Lab notes on a nanobody against the RelE toxin

An arginine stands out on this face of the bacterial toxin RelE: a positive charge on a helix whose neighbours are mostly nonpolar. Beside that helix lie a strand near the start of the chain and a glycine-rich loop near its end. RelE is the toxin half of a toxin-antitoxin pair and cuts messenger RNA at the ribosome. The structures and binding effects in these notes were all computed; none was measured.

Target, RelE: MRIFATTAYERAIRKLITDVAREEMESTIAAKPDGSLRIPGTGGIRKLRWAGSGRGKRGGIRVIYYYSATLDSVYMLTAYAKADRDDLTPTDKRVLSRLVAAIKKGGAEG

Starting nanobody, the first reference: QVQLVESGGGLVQAGGSLRLSCAASGSISGADGVGWYRQAPGKQRELVAAIYLLGIIIYADSVKGRFTLSRDNAKNTVYLQMNSLKPEDTAVYYCNVLLGGNYWGQGTQVTVSS

Predicted complex (target, then binder):
Amino acid sequence: MRIFATTAYERAIRKLITDVAREEMESTIAAKPDGSLRIPGTGGIRKLRWAGSGRGKRGGIRVIYYYSATLDSVYMLTAYAKADRDDLTPTDKRVLSRLVAAIKKGGAEG
Amino acid sequence: QVQLVESGGGLVQAGGSLRLSCAASGSISGADGVGWYRQAPGKQRELVAAIYLLGIIIYADSVKGRFTLSRDNAKNTVYLQMNSLKPEDTAVYYCNVLLGGNYWGQGTQVTVSS
């Protein structure tokens, strides 16, 4: 299992949770990468709701990732605090879907 | 149609550096992805580094902190600066551009001796 992190994810996650909480959350995803619900219309992007230590359930974060069983890989795309937004915008979904399509195309045609 | 030509591969001792270049026959500024893959004998081709739309970059974990991906849009060229090279980095390195189609270069051999 490979875990990739986009630069957008790296910047976002550092502002949201501690390094210890991040390691716990990423390990949870790696253990069951297909366990989170897919976001409809995104080509397989998933959203994990993570409470994490120190934030409680009300102050949790949302982690956006893509899992490819074929490539045996998880791609950490972005993250945000629930307090800052309810969901991804239609524009966010379009951008992330194009990114996932590019990842699939480069990997599958190799 | 886009043609890609890699250069800069070769033989280098462990701890050394190489800079790979990938020259495109036309503009790559509109590409959804530009980057490098590598394939070692008996292994699957793997992503090394890519710049995606909106400047989002992904590096393979095995190369983070050692390799730097960049591009020069004026020259339609993508670069991979490879520092602190290890024998495990030995592979054929392929340039890849996603611009309407999926384009690959011919590959350039990188061999890192101990």

Residues are numbered sequentially along each chain. The arginine is R98 of RelE, and in the starting model the binder's D32, in CDR1, formed a salt bridge with it. The binder's CDR2 lay across the helix and the strand, with Y52, L53, L54, I56 and I58 supplying side chains and I57 pairing with T7 through its backbone. In CDR3, L98, G100 and N102 met the target around K105. From the framework, E46 and K64 formed salt bridges with the target's R2 and E10.

The first variant combined L53P, I56F and I57T in CDR2 with G100E in CDR3. It was predicted to be neutral, so the reference stayed as it was. I56 had packed against the target's T6 and L99; F56 kept T6 and reached A8, V95 and L96. T57 still paired with T7 through its backbone. On the other side, P53 made only slight contact with R98, where L53 had packed, and the bond from G100's backbone to K105 was gone. The larger aromatic at 56 may have offset those losses.

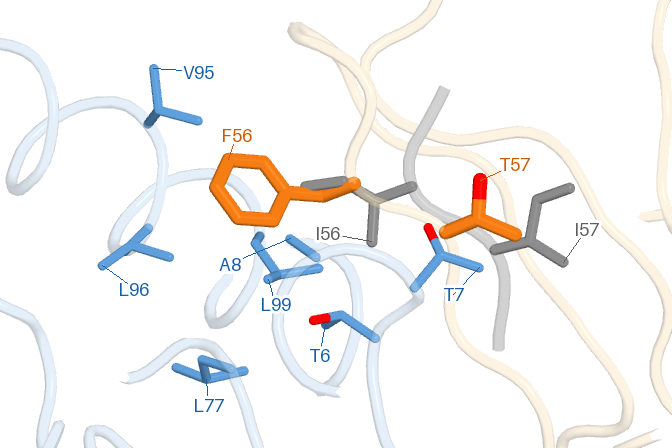
Close-up of I56F and I57T, with old side chains in gray, new ones in orange and target residues, including T6, T7, A8, V95 and L99, in blue. Throughout, dashed lines are the polar contacts of just the one model drawn; the text follows the consensus of the predictions, so the two can differ.

Next came G55P and I56T, neighbours in CDR2. The pair was predicted to be deleterious, and the reference was kept. G55 had only grazed T7, while I56 had packed on T6 and L99. The model did not settle well enough to show what replaced those contacts. Threonine is smaller and more polar than isoleucine, which probably suits L99 poorly, though the proline may share the blame.

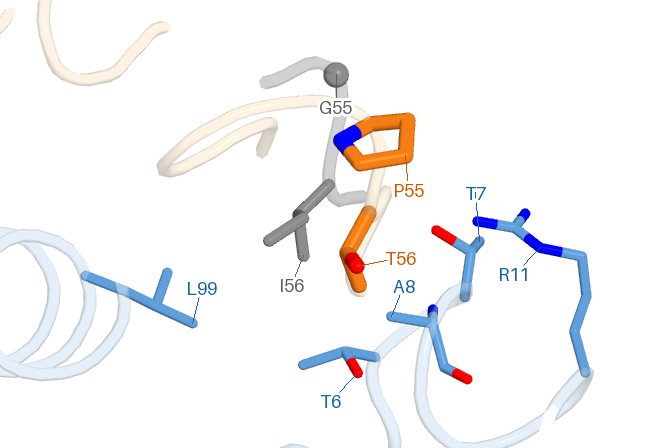
Close-up of I56T and G55P laid onto the reference's pose, near T6, T7, A8 and L99 of the target.

Another variant carried D32G in CDR1, L53Q in CDR2, and G100A and N102S in CDR3. Predicted affinity fell, and nothing was carried forward. In the reference, D32 held R98 by a salt bridge, L53 packed on that same arginine, G100's backbone bonded to K105, and N102 bonded to K105's backbone and to E109. No replacement contacts could be read with assurance. Glycine has no charge to offer R98, a likely part of the loss, but four swaps at once leave the shares unknown.

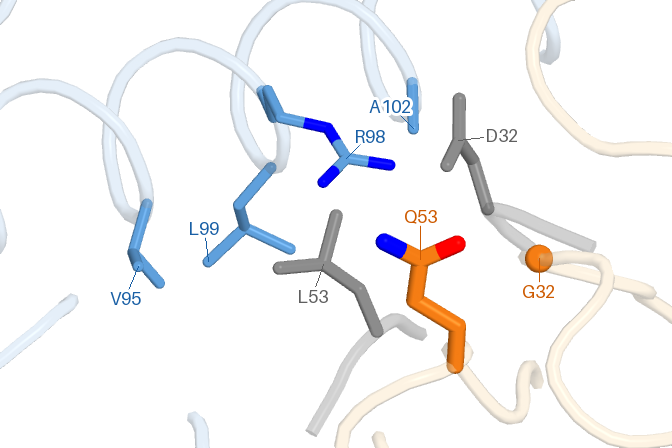
Close-up of L53Q and D32G laid onto the reference's pose, near V95, R98 and L99 of the target.

D32G was then combined with L54F and I58R in CDR2 and N102Q in CDR3. This too was predicted to be deleterious, leaving the reference unchanged. L54 had packed on V95, and I58 had sat against F4, T6 and I103; D32 and N102 had made the polar contacts already described. The new arrangement was too uncertain to interpret. An arginine at 58 would bring a charge to a largely nonpolar spot, a plausible cost.

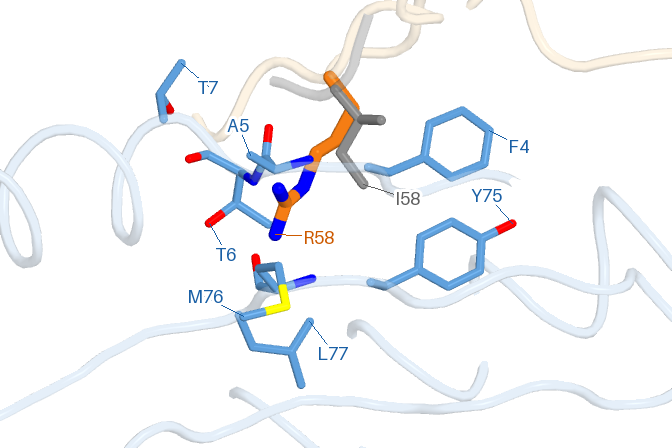
Close-up of I58R laid onto the reference's pose, near F4, T6 and Y75 of the target.

The following swaps were I56V in CDR2 and L98R, G100M and G101S in CDR3. Binding was predicted to weaken, so the reference stood. L98 had packed on A102 and K105, I56 on T6 and L99, and G100's backbone had bonded to K105; G101 had only brushed K105. What the new residues touched remained unclear. R98 of the binder would bring positive charge towards the target's K105, and like charges repel, which may have counted against the set.

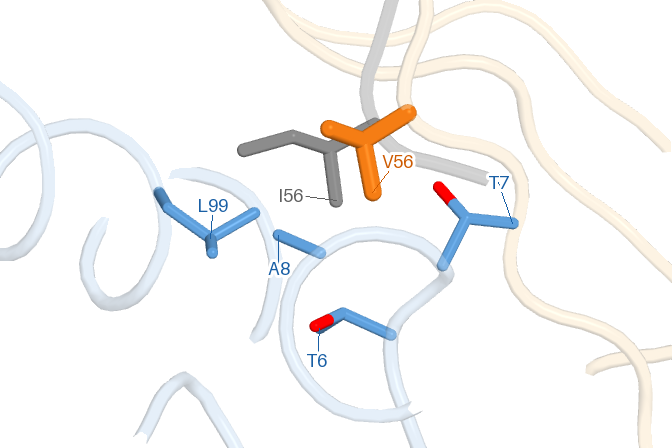
Close-up of I56V laid onto the reference's pose, near T6, T7, A8 and L99 of the target.

Y52R, I56L and I57P in CDR2 were tested with L98I in CDR3. The prediction was again deleterious, and none of the four was kept. Y52 had packed on L99, A102 and I103, and I57 had bonded to T7 through its backbone. The modelled contacts of the variant could not be trusted. Proline's backbone has less capacity for hydrogen bonding, so I57P may have weakened the pairing with T7, but the other swaps were not tested apart from it.

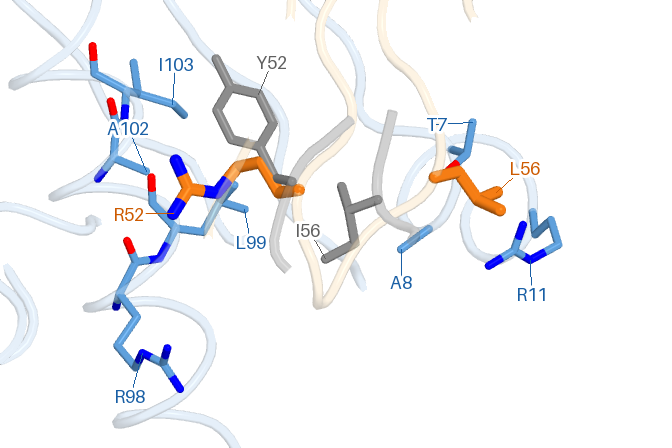
Close-up of Y52R and I56L laid onto the reference's pose, near T7, L99, A102 and I103 of the target.

Then L54Y, I57H and Y59E in CDR2 were joined by G100L in CDR3. Predicted affinity fell and the reference did not change. L54 had packed on V95, I57 had paired with T7, G100's backbone had bonded to K105, and Y59 had lain close to F4 with little contact. The model gave no dependable view of the new side chains. A negative charge at 59 would find little to favor it beside F4, one possible contributor among several.

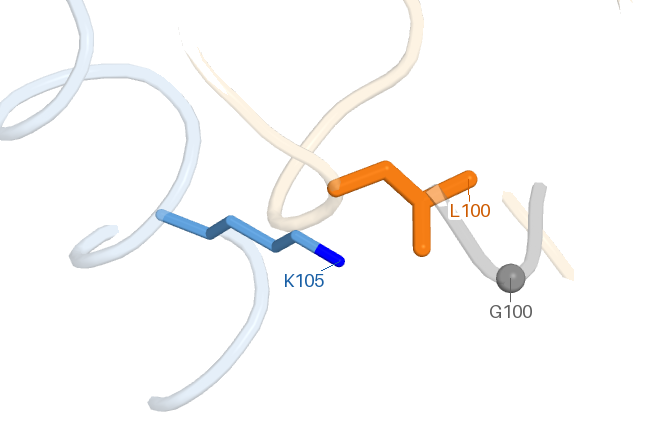
Close-up of G100L laid onto the reference's pose, near K105 of the target.

G33Q in CDR1, L53V in CDR2, and G100E and N102S in CDR3 formed the next variant. It was predicted to be deleterious, and the reference was retained. G33 had made no steady contact, whereas L53 had packed on R98 and N102 had bonded to K105's backbone and to E109. The replacements' contacts stayed unresolved. Serine is shorter than asparagine and may not have covered both partners. G100E had also appeared in the neutral variant, so it was not clearly at fault.

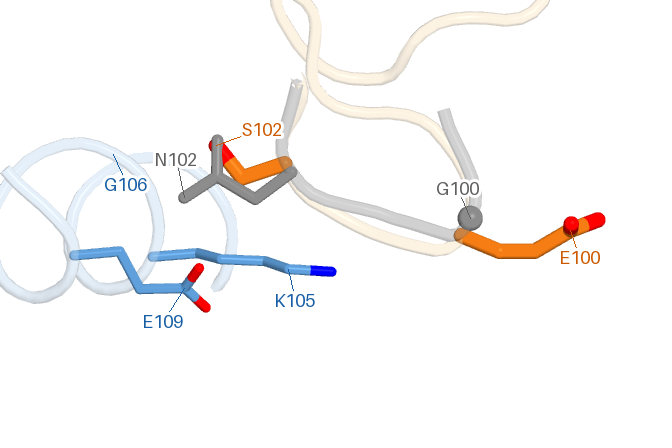
Close-up of N102S and G100E laid onto the reference's pose, near K105, G106 and E109 of the target.

I56P and I57L altered two adjacent CDR2 residues. The result was a predicted loss, with the reference left in place. I56 had packed on T6 and L99, and I57's backbone had paired with T7. No firm contacts emerged for either new residue. Proline offers less nonpolar surface than isoleucine, which may have thinned the packing at 56; the effect of leucine at 57 could not be separated.

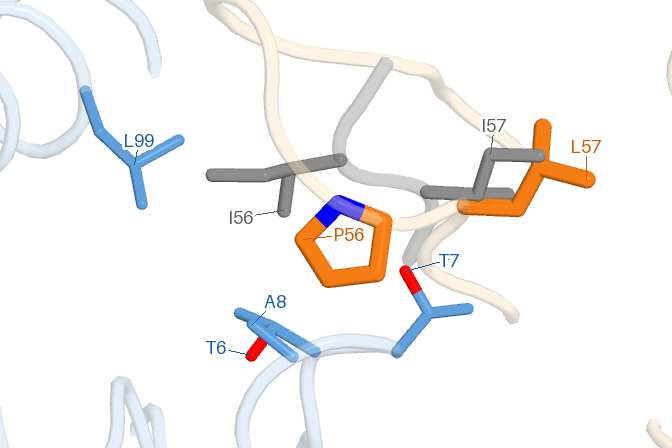
Close-up of I56P and I57L laid onto the reference's pose, near T6, T7, A8 and L99 of the target.

G55L, I56V and Y59P in CDR2 accompanied N102F in CDR3. The variant was predicted to be deleterious, and the reference carried on unaltered. N102's side chain had bonded to K105's backbone and to E109, I56 had packed on T6 and L99, and G55 and Y59 had contributed little. The changed interface could not be resolved. Phenylalanine has no polar side-chain group to replace those bonds, a probable reason for part of the fall.

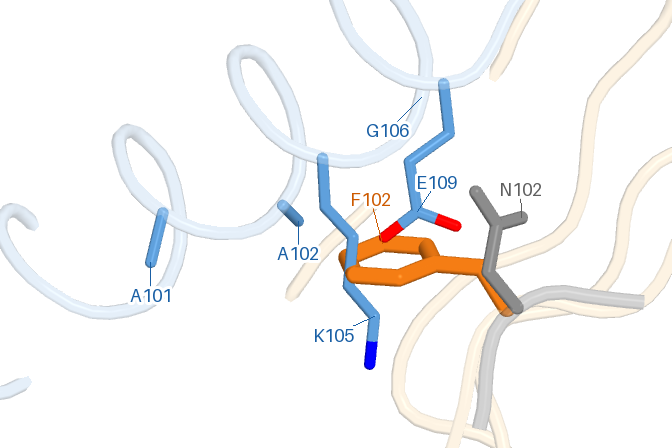
Close-up of N102F laid onto the reference's pose, near A102, K105, G106 and E109 of the target.

L54I and I56W, both in CDR2, followed. Predicted affinity rose by a large margin, and both swaps were carried forward into a new reference. W56 kept I56's contacts with T6 and L99 and added V95 and L96. I54, by contrast, lost L54's steady packing on V95. Elsewhere, Y37 gained a bond to G107's backbone and L53 reached L99, while D32 lost its salt bridge with R98. Tryptophan's broad aromatic surface probably suited this nonpolar stretch of helix, although the two swaps were not separated.

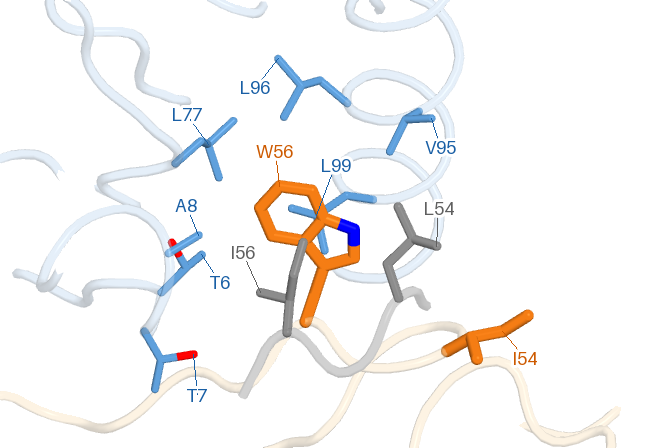
Close-up of I56W and L54I, near T6, V95, L96 and L99 of the target.

From that reference, L53P and W56F were tried in CDR2. Together they were predicted to be strongly deleterious, so I54 and W56 stayed. F56 kept every contact of W56 and added A8, and I54 regained V95. P53, however, made only slight contact with R98, where L53 had packed on both R98 and L99, and N96 lost a bond to G107's backbone. Phenylalanine's smaller surface may have mattered, but the contacts alone do not explain so large a fall.

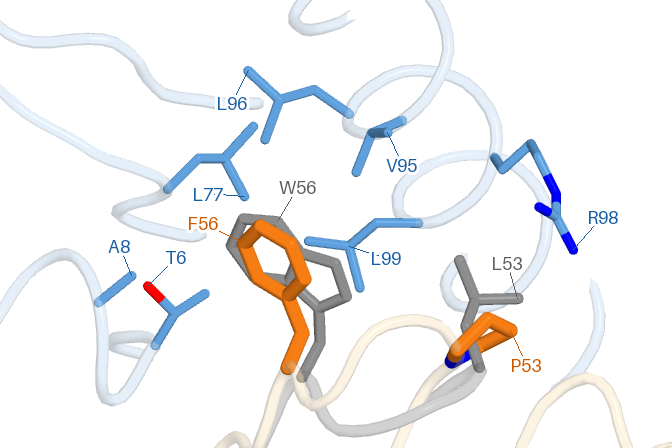
Close-up of W56F and L53P, near T6, V95, L96, R98 and L99 of the target.

Y52F, L53F and I54L in CDR2 were combined with G100E in CDR3. The set was predicted to be highly beneficial, and all four swaps entered the new reference; I54L restored the starting leucine. F52 packed on L99, A102 and I103 just as Y52 had, and F53 kept R98 and L99. L54 recovered V95, W56 added A8, and D32 regained its salt bridge with R98. E100 made no steady contact, nor had G100 in the preceding reference. The larger nonpolar ring at 53 may have helped beside L99, but the credit belongs to the set.

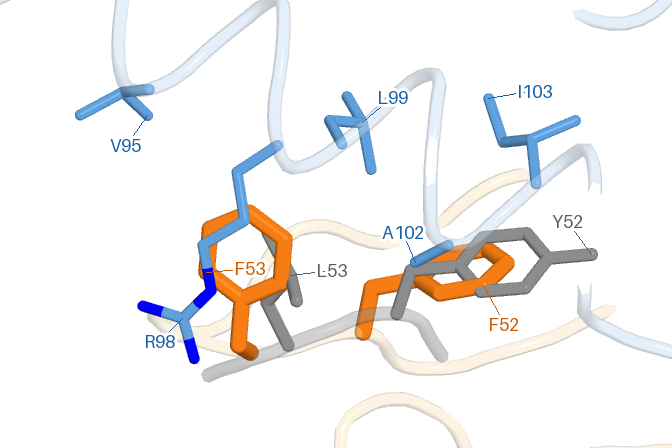
Close-up of Y52F and L53F, near V95, R98, L99, A102 and I103 of the target.

F52L in CDR2 was paired with L98P in CDR3. A large predicted loss followed, and the reference was kept. F52 had packed on L99, A102 and I103, and L98 on A102 and K105, so both swaps fell around the same end of the helix. Their new contacts were not reliably defined. Leucine lacks phenylalanine's aromatic ring and may have filled that place less well; the proline's share is unknown.

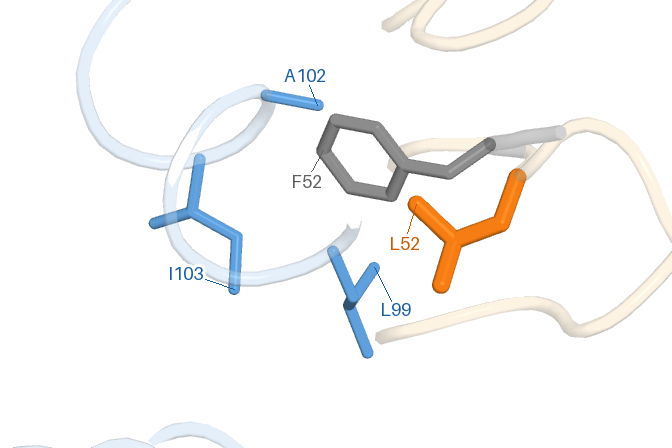
Close-up of F52L laid onto the reference's pose, near L99, A102 and I103 of the target.

F52L returned alongside F53L. Predicted affinity again fell far below the reference, which stayed in place. F52 had covered L99, A102 and I103, and F53 had packed on R98 and L99. The leucines' own contacts could not be judged. Losing two aromatic rings from neighbouring positions is a likely cause, without showing which one mattered more.

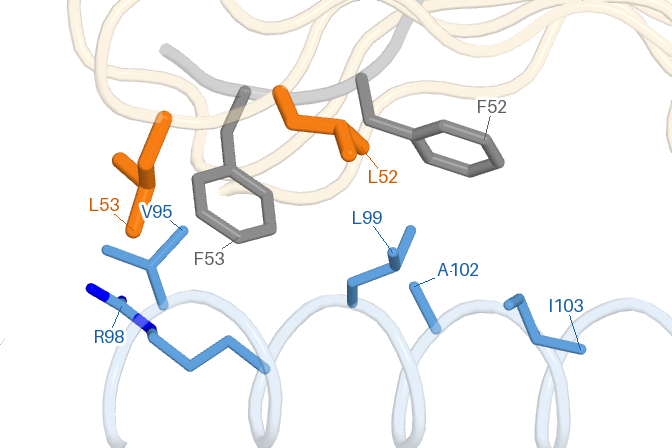
Close-up of F52L and F53L, near V95, R98, L99, A102 and I103 of the target.

D32W in CDR1, I57E and Y59H in CDR2, and L98V in CDR3 were changed together. The variant was predicted to be strongly deleterious, and no swap was retained. D32 had held R98 by its salt bridge; I57 and Y59 had paired through their backbones with T7 and A5, and both side chains had packed on T7. The resulting contacts were too poorly defined to compare. Tryptophan cannot replace aspartate's negative charge opposite R98, which may explain some of the loss.

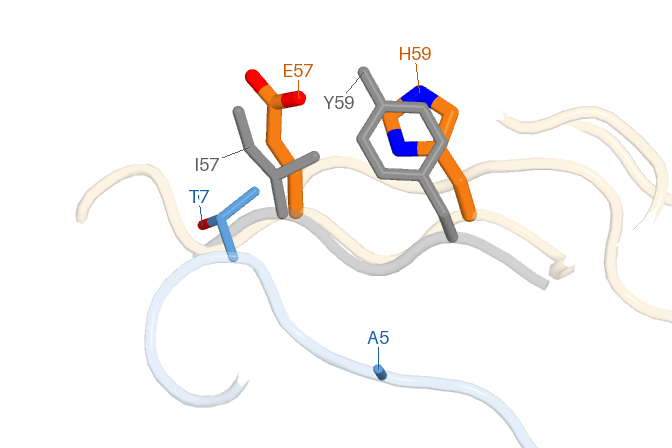
Close-up of I57E and Y59H, near A5 and T7 of the target.

D32H, F52L, F53T and N102S touched all three CDRs. They were predicted to be highly deleterious, and the reference again remained. The swaps replaced the salt bridge to R98, the two aromatic contacts along the helix and N102's bond to K105's backbone. Nothing definite could be said of the new contacts. Threonine is much smaller and more polar than phenylalanine, a probable handicap beside L99, but the four effects remain entangled.

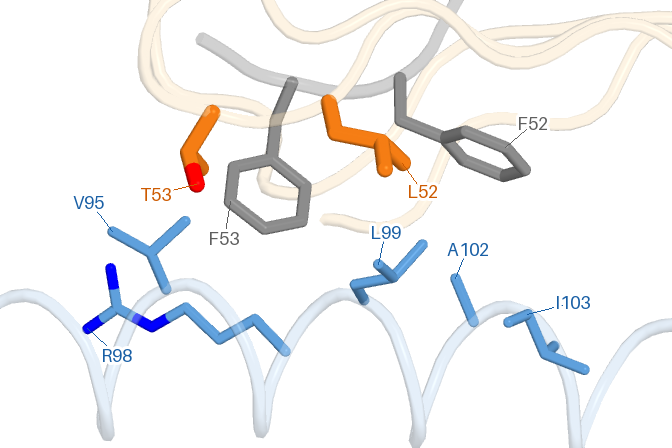
Close-up of F53T and F52L, near V95, R98, L99, A102 and I103 of the target.

The best design overall was therefore the reference carrying Y52F, L53F, I56W and G100E relative to the start, with a predicted affinity far above the starting design's.

Best design: QVQLVESGGGLVQAGGSLRLSCAASGSISGADGVGWYRQAPGKQRELVAAIFFLGWIIYADSVKGRFTLSRDNAKNTVYLQMNSLKPEDTAVYYCNVLLEGNYWGQGTQVTVSS

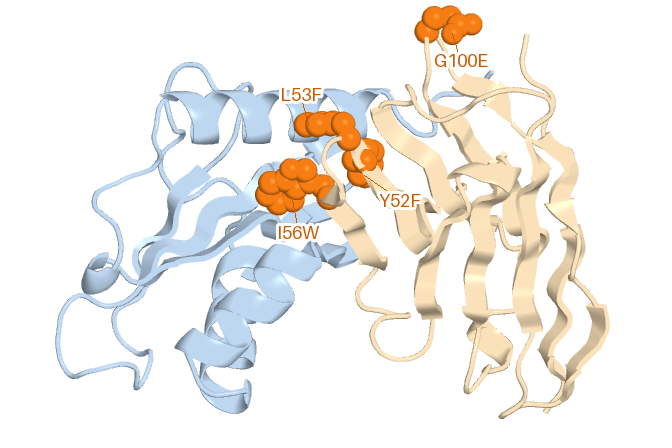
The whole complex of the best design, with RelE in pale blue, the nanobody in pale orange and the side chains that differ from the start as orange spheres.

For this target, the predictions favor a broad nonpolar CDR2 laid against the helix from V95 to I103. Position 56 carried much of that contact, and tryptophan was the choice in the best design; phenylalanine came out neutral in one set, while valine, threonine, leucine and proline appeared only in losing ones. Aromatics are favored at 52 and 53, and leucine at 54, facing V95. Isoleucine suits 58, between F4, T6 and I103, where arginine came with a loss. At 57 the backbone pairing with T7 seems worth protecting: threonine kept it in the neutral set.

Around the edges, polar and charged groups have their place. Aspartate at 32 can answer R98, though one improved reference lacked that salt bridge, so it looks helpful rather than essential. Leucine at 98 and asparagine at 102 are favored near K105, since every replacement tried there belonged to a losing set. Glutamate at 100 appears tolerated, without a contact to explain any benefit. E46 and K64, opposite R2 and E10, were never varied, and keeping them is the cautious choice. The main things to avoid are charges facing the nonpolar patch, extra positive charge near K105, and prolines in the middle of CDR2. Because swaps were always tested in groups, these remain leanings for single positions, not settled rules.